The target was the (S)-ureidoglycine aminohydrolase cupin domain-containing protein from Vigna.

Target sequence: MSNVIEKLGLKIIRNPPEEMLTELGVRQWTRWSCPPKSFHWIYGFKETCYILEGKVKITIKNESVEIVAGDLVVFPKGMSCTWDILVAVDKHFSYA

Starting nanobody, numbered sequentially along the chain: QVQLQESGGGLVQAGGSLRLSCAVSGSISSLNAVDWYRQAPGKQRELVASLIDLDITHYADSVKGRFTITRDNAKNTVYLQMNSLKPEDTAVYYCHAYRVDDDDDTDYDEYWGQGTQVTVSS

Here is the predicted structure of the unmutated complex.
């Protein structure tokens, strides 16, 4: 059963099957880690990421969504948001 | 008003090094991020490295381990140290920065430098 959330322009696939991760090549993508911190980011390109560890609150204007370990997330090109890292994050990511 | 001025580009042989500088008119601490982009002829512009909040670094996979973004706050300057250069690194390199307006996460001022050419010969 897929658990897909579309909110704030994000597409979030919670706990995708390993077969999907393999087909996309996720485990080969660049790795990035960050301790708890708050910062703003603008996506110059669409980014797809897979959260290995952590919890992040993504805020656009006055609305938020949380992304957590096991989430495959697509950030559209042009998104401007605040990252609030609540639990240290470790992720794979790729630009499309 | 923020202005960005790049320097340090040039011609270098493969395996060589260059350091690019991006001088910022005003305080770099007022910027949410300072980034380096590059664009080769006939290709789309790509993000190379980001320095977020003067602290968090982020690199494109193609340059990770070879390029380092740093800063000197006293000089209001961000650097891109480029080591182990390859012909594929040939491009115009642009400094980029932005600052978010206080009242709207989606409203921001964006700044671009003029670009500096890096050419890596084989």

All structures and changes in binding described here were predicted by computer, and none was measured experimentally.

## Step 1: Aspartate at position 98

The mutation Y98→D, in the binder's CDR3, was predicted to diminish binding greatly. The tyrosine had rested against target H40, W41 and I42, hydrogen bonding to the H40 side chain and the backbone of H40 and W41. The variant could not be placed reliably on the target. A short, charged aspartate probably replaced neither the ring's surface nor the hydroxyl's reach, and the starting design remained the parent.

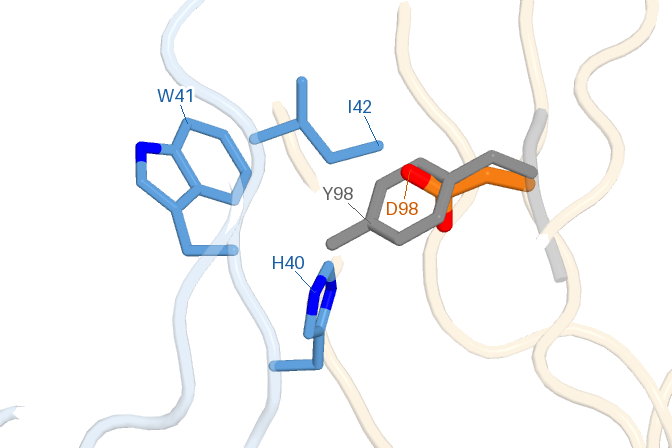
Y98→D overlaid on the parent's pose, with the old side chain in gray, the new one in orange and target H40, W41 and I42 in blue. The close-ups each come from a single predicted structure, whose polar contacts are dashed; the text goes by what most predictions agree on, which may be fewer bonds.

## Step 2: Phenylalanine at position 108

Y108→F, also in CDR3, left predicted binding about the same. Both rings lay against target I42 and S80, which suggested that the hydroxyl added little. The parent kept its tyrosine.

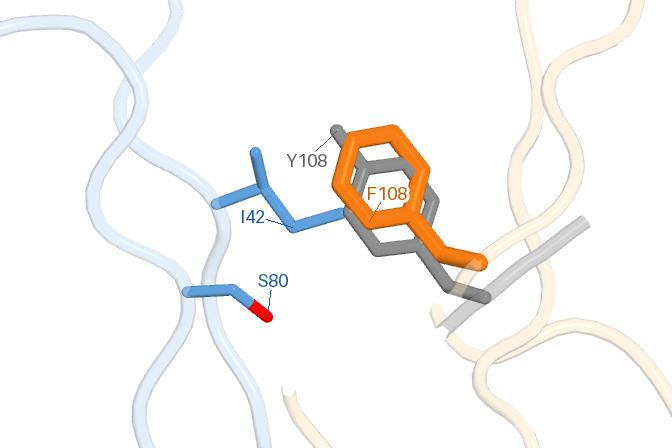
Y108→F beside target I42 and S80.

## Step 3: Arginine at position 98

Y98→R was computed to be highly unfavorable. No dependable binding arrangement emerged, so the new contacts were uncertain. Arginine has length and hydrogen bond donors, but these apparently could not substitute for a neutral aromatic ring along target H40, W41 and I42. Y98 stayed.

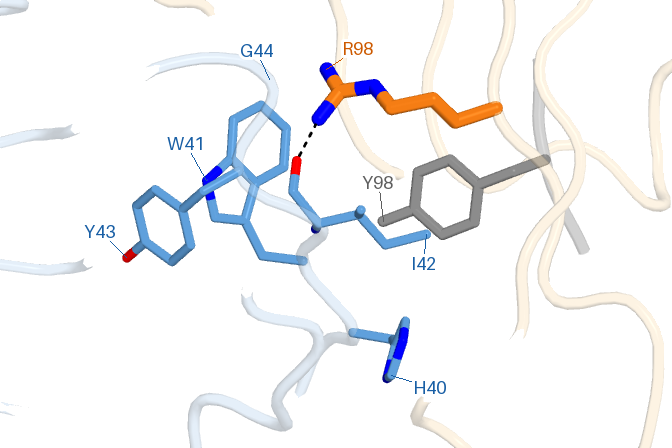
Y98→R with the target segment from H40 to G44.

## Step 4: Arginine at position 55

With D55→R in CDR2, the nanobody was expected to be a much weaker binder. The aspartate had formed a salt bridge with target K37, whereas the variant's position on the target was uncertain. Reversing the charge plausibly turned attraction into repulsion, and the mutation was dropped.

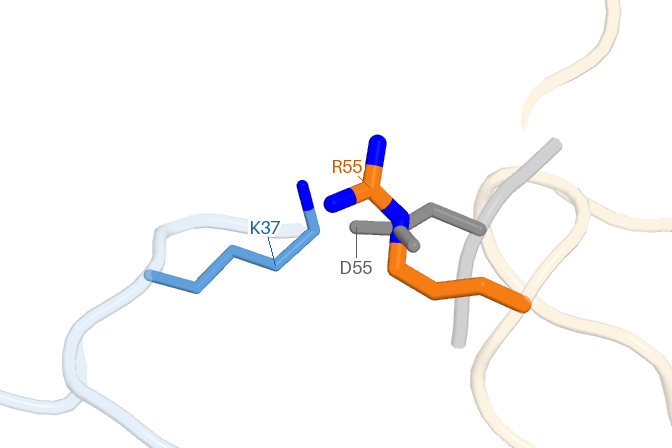
D55→R near target K37.

## Step 5: Glutamine at position 106

T106→Q, in CDR3, was predicted to boost binding. Threonine had leaned against target K61. Glutamine preserved that contact and added a hydrogen bond to the backbone of target S80, probably because its longer side chain carried a polar group farther out. This variant became the parent.

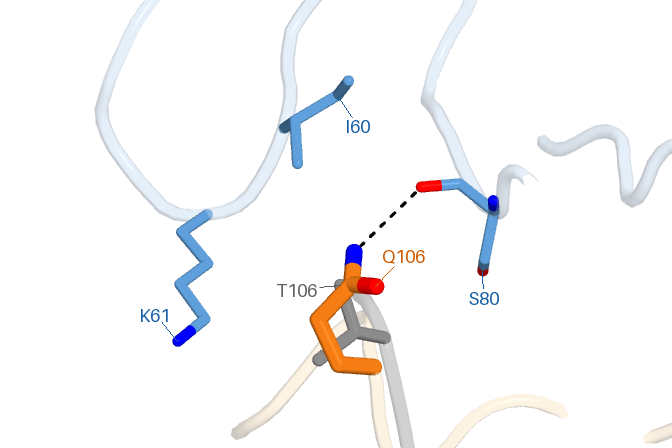
T106→Q among target I60, K61 and S80.

## Step 6: Asparagine at position 35

The CDR1 mutation D35→N was computed to be favorable. Both residues only grazed target W41, so the contacts did not explain the gain. One possibility was that a neutral amide cost less to shield from water beside the tryptophan than a carboxylate of similar size. N35 was carried forward with Q106.

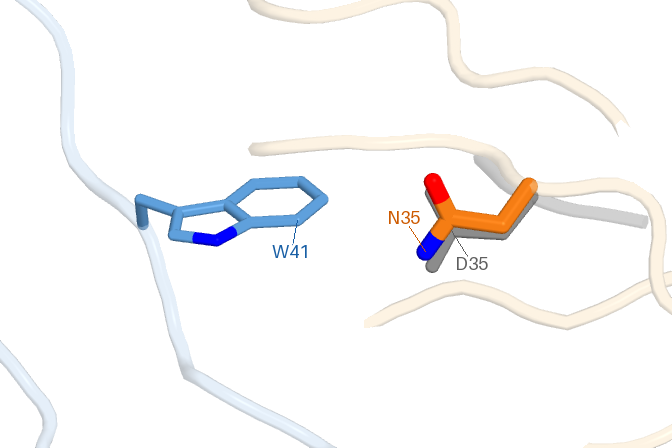
D35→N next to target W41.

## Step 7: Methionine at position 52

The variant carrying I52→M in CDR2 was expected to be a weaker binder. Methionine met target F39 and W41, just as isoleucine had. With the partners unchanged, the loss may have reflected a poorer fit to their rings or the cost of ordering a more flexible chain. I52 was retained.

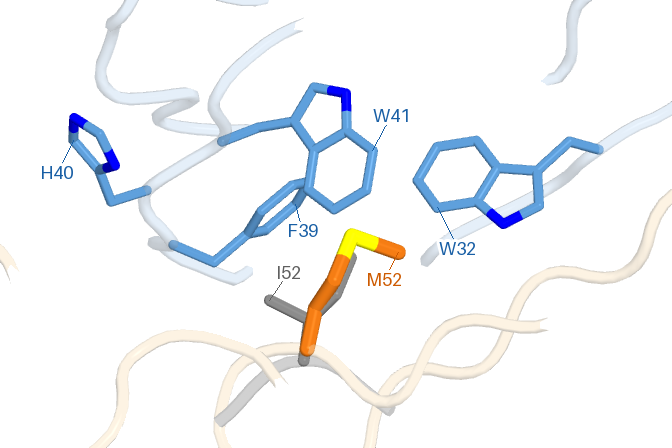
I52→M with target W32, F39, H40 and W41.

## Step 8: Aspartate at position 98, revisited

Y98→D, now made in the parent containing N35 and Q106, was computed to be strongly unfavorable. Here the tyrosine had covered target W41 and I42 and hydrogen bonded to the backbone of H40 and I42. Aspartate kept only a contact with I42.

Elsewhere, binder N32 and D105 gained contacts with target H40, including a hydrogen bond from N32 to its backbone, while D105 lost its bond to the backbone of target K61. The rearrangement evidently did not compensate for the missing tyrosine, and the parent stood.

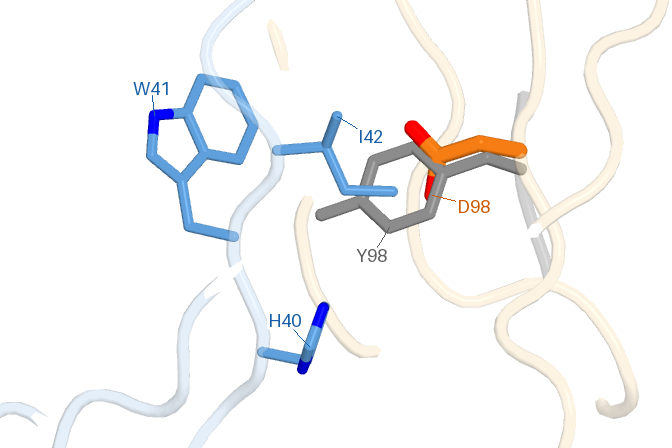
Y98→D beside target H40, W41 and I42.

## Step 9: Glycine at position 57

T57→G, in CDR2, was computed to be roughly neutral. This position hydrogen bonded to target W32 through its own backbone, which glycine could still do. Binder D53 gained a salt bridge with target K37 and contact with F39, while binder L47 and D61 lost their packing against target W41 and T30, respectively. These shifts may have offset one another. The mutation was not adopted.

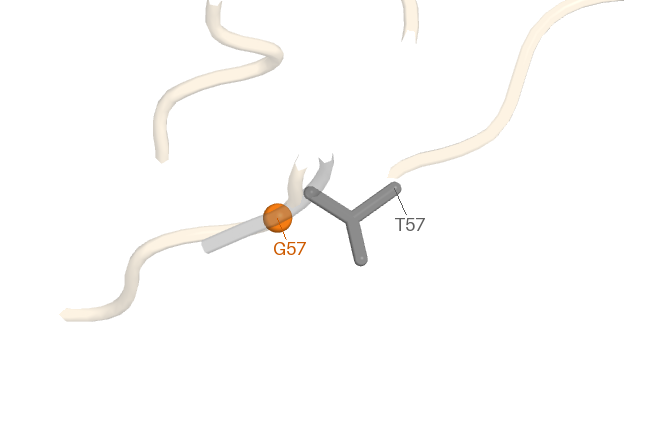
T57→G, with no target residue close enough to be drawn.

## Step 10: Leucine at position 105

D105→L, in CDR3, was predicted to diminish binding. The residue's main-chain hydrogen bond to target S80 survived, but leucine exchanged aspartate's bond to the backbone of target K61 for contact with target H40. The polar interaction seemed to be worth more than the added nonpolar surface, and D105 stayed.

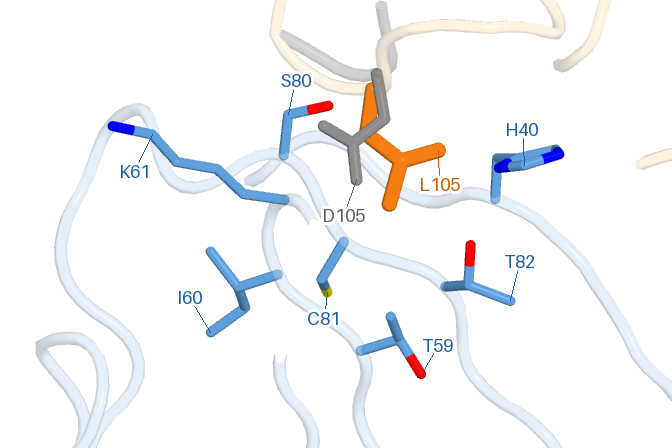
D105→L amid target residues including H40, K61, S80 and T82.

## Step 11: Arginine at position 58

With H58→R in CDR2, the design was expected to be a stronger binder. Like the parent's histidine, arginine lay against target W32 and F93. It also formed a salt bridge with target E47 and a hydrogen bond to Y95, a partner that histidine had reached in the starting design but not in this parent.

The long side chain appeared to suit a site where aromatic rings adjoined an acid, enough to outweigh the nearby positive charge of target K91. R58 joined N35 and Q106 in the new parent.

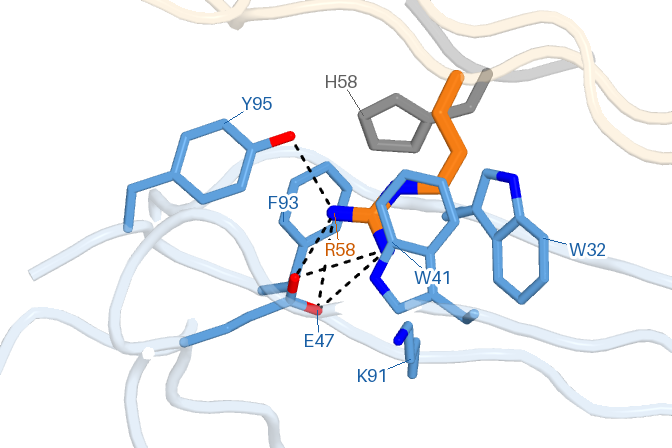
H58→R with target W32, W41, E47, K91, F93 and Y95.

## Step 12: Leucine at position 52

I52→L was computed to be unfavorable. Contact with target F39 and W41 again persisted, leaving no obvious cause. Because leucine matches isoleucine in size, and methionine had also fared worse, the likeliest inference was a preference for isoleucine's β-branched shape. The parent was unchanged.

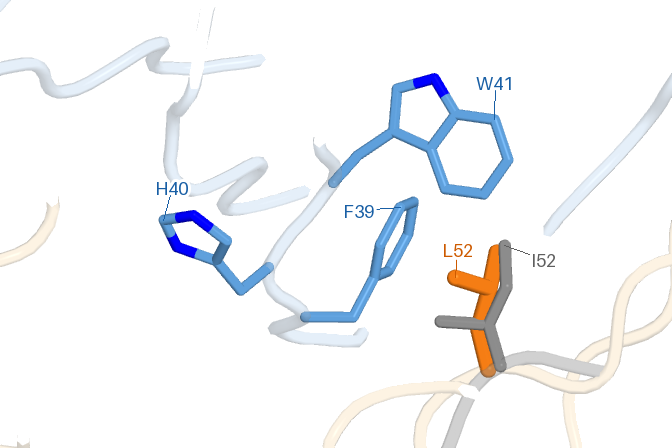
I52→L against target F39, H40 and W41.

## Step 13: Glutamate at position 55

D55→E made little difference to predicted binding. Glutamate maintained both the close contact and the salt bridge with target K37. Set beside the large loss with arginine, this suggested that the sign of the charge mattered more than side-chain length. D55 was kept.

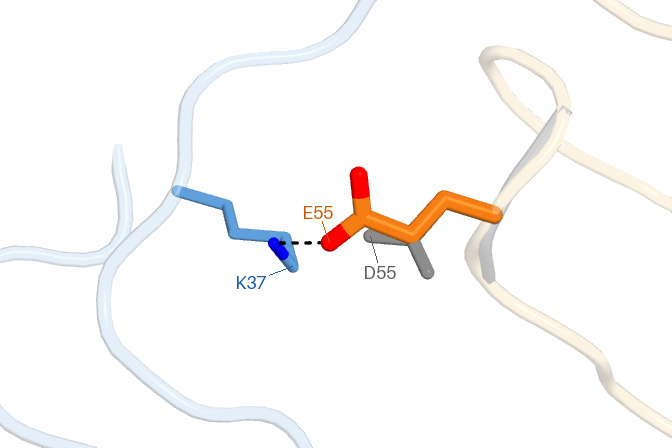
D55→E alongside target K37.

## Step 14: Proline at position 58

R58→P was predicted to diminish binding sharply. Proline still touched target W32 but gave up the interactions with E47, F93 and Y95. The neighboring binder residue, T57, also lost its backbone hydrogen bond to target W32, and binder L47 parted from target F45. Beyond removing arginine's contacts, the constrained ring probably disturbed the local main chain. R58 remained.

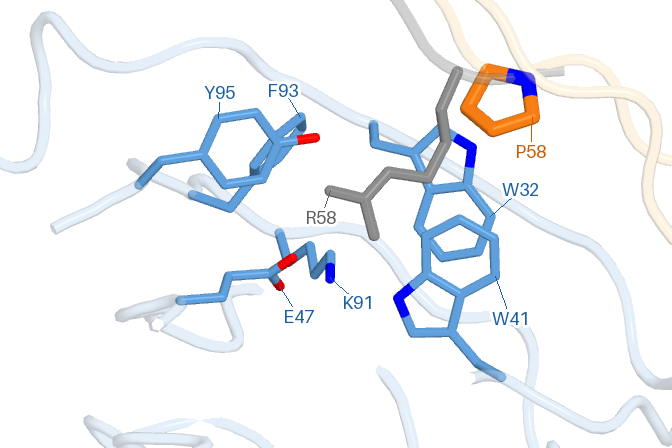
R58→P among target W32, W41, E47, K91, F93 and Y95.

## Step 15: Tyrosine at position 35

The N35→Y variant was expected to be a far weaker binder. Tyrosine pressed against target W41, which asparagine had only brushed. Binder R58 also gained contact with W41 and binder Y98 gained a hydrogen bond to target H40, but binder L47 lost its hold on W41. The bulky ring may have crowded a well-fitted region, although the contacts alone did not account for so large a loss. N35 was retained.

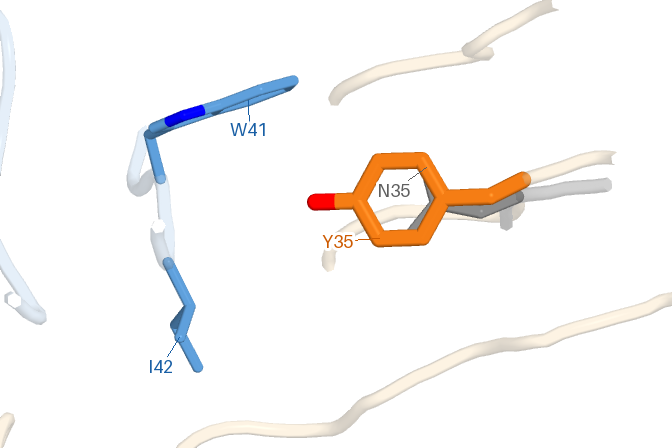
N35→Y near target W41 and I42.

## Step 16: Arginine at position 108

Y108→R was computed to be unfavorable. Arginine stayed against target I42 and added a hydrogen bond to the backbone of target G78, while binder V100 also reached I42. These gains did not explain the decline. Since phenylalanine had been tolerated, an uncharged ring was perhaps the better partner for the nonpolar isoleucine. The mutation was discarded.

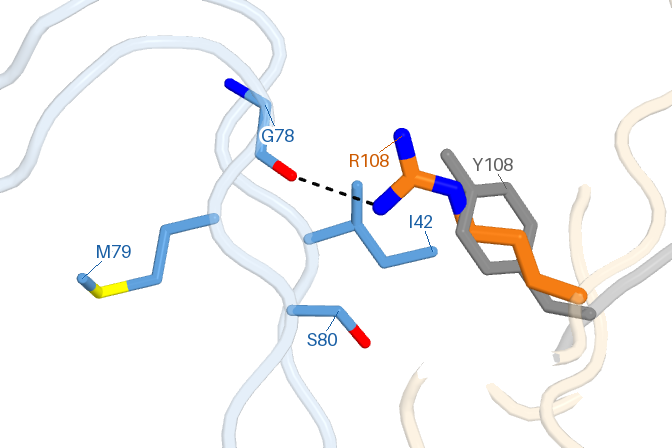
Y108→R with target I42, G78, M79 and S80.

## Step 17: Leucine at position 98

Y98→L was predicted to diminish binding severely. Leucine touched target I42 but lost the contact with W41 and the hydrogen bonds to the target backbone. Acidic, basic and aliphatic replacements had now all fared badly, pointing to tyrosine's combination of ring and hydroxyl, though no variant separated their contributions. Y98 stayed in place.

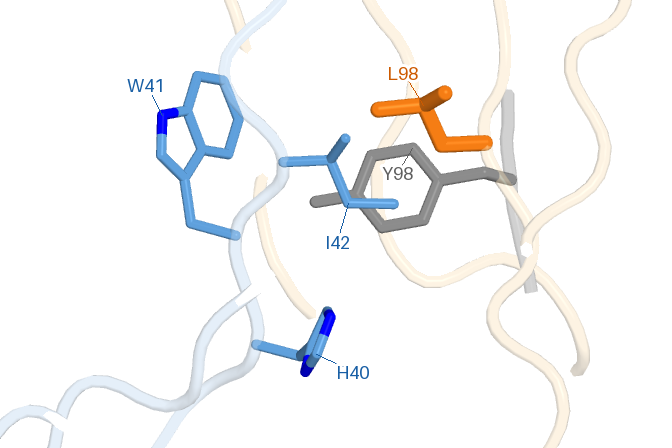
Y98→L next to target H40, W41 and I42.

## Step 18: Glutamine at position 57

With T57→Q, the nanobody was expected to bind about as well as the parent. The backbone hydrogen bond to target W32 persisted, as it had with glycine, consistent with a position that worked mainly through its main chain. Threonine was kept.

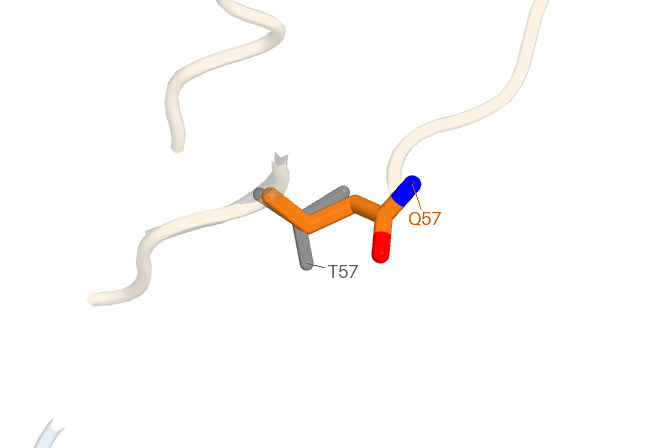
T57→Q, with no target residue near enough to appear.

## Step 19: Alanine at position 100

The CDR3 mutation V100→A was computed to be essentially neutral. Alanine still reached target H40. Binder Y98 gained packing and a hydrogen bond with that histidine, and traded its bond to the backbone of target I42 for one to W41. This adjustment may have made up for the smaller side chain. The mutation was not carried forward.

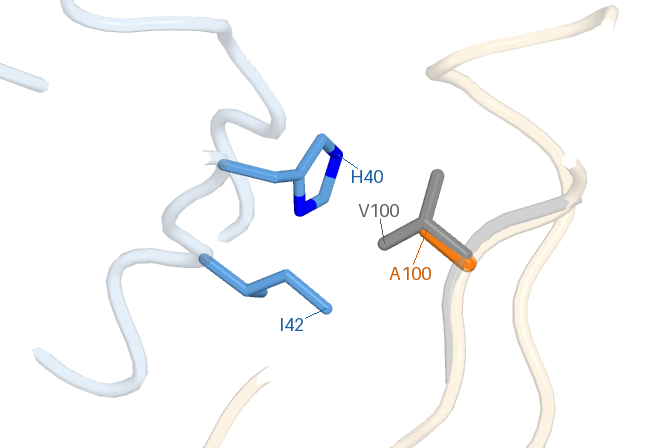
V100→A beside target H40 and I42.

## The resulting design

The best design was D35→N/H58→R/T106→Q, which was expected to be a much stronger binder than the starting nanobody. Its interface was modelled with confidence.

Final sequence: QVQLQESGGGLVQAGGSLRLSCAVSGSISSLNAVNWYRQAPGKQRELVASLIDLDITRYADSVKGRFTITRDNAKNTVYLQMNSLKPEDTAVYYCHAYRVDDDDDQDYDEYWGQGTQVTVSS

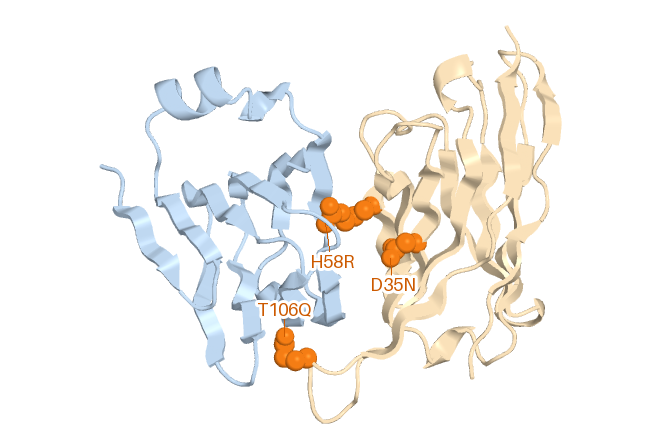
The whole final complex, with the target in pale blue, the binder in pale orange and the side chains of D35→N/H58→R/T106→Q as orange spheres.

## What the target wanted from a binder

The predictions favored close coverage of the target strand from F39 to I42. Binder position 98 called for tyrosine, which both covered side chains and hydrogen bonded to the backbone. Position 52 did best with isoleucine against target F39 and W41, and position 108 with an aromatic ring against I42. Beside target W41, position 35 favored a small, neutral amide.

Around this core, the predictions rewarded matched polar groups: either acid at 55 facing target K37, arginine at 58 reaching past target W32 and F93 to E47, and aspartate at 105 and glutamine at 106 bonding to the target backbone at K61 and S80. Positions 57 and 100 tolerated the replacements tried.

The changes to avoid most, by prediction, were replacing Y98, reversing the charge at 55, and placing proline at 58 or a bulky ring at 35. Methionine or leucine at 52, leucine at 105 and arginine at 108 carried smaller but clear computed penalties, even where contacts were preserved or added.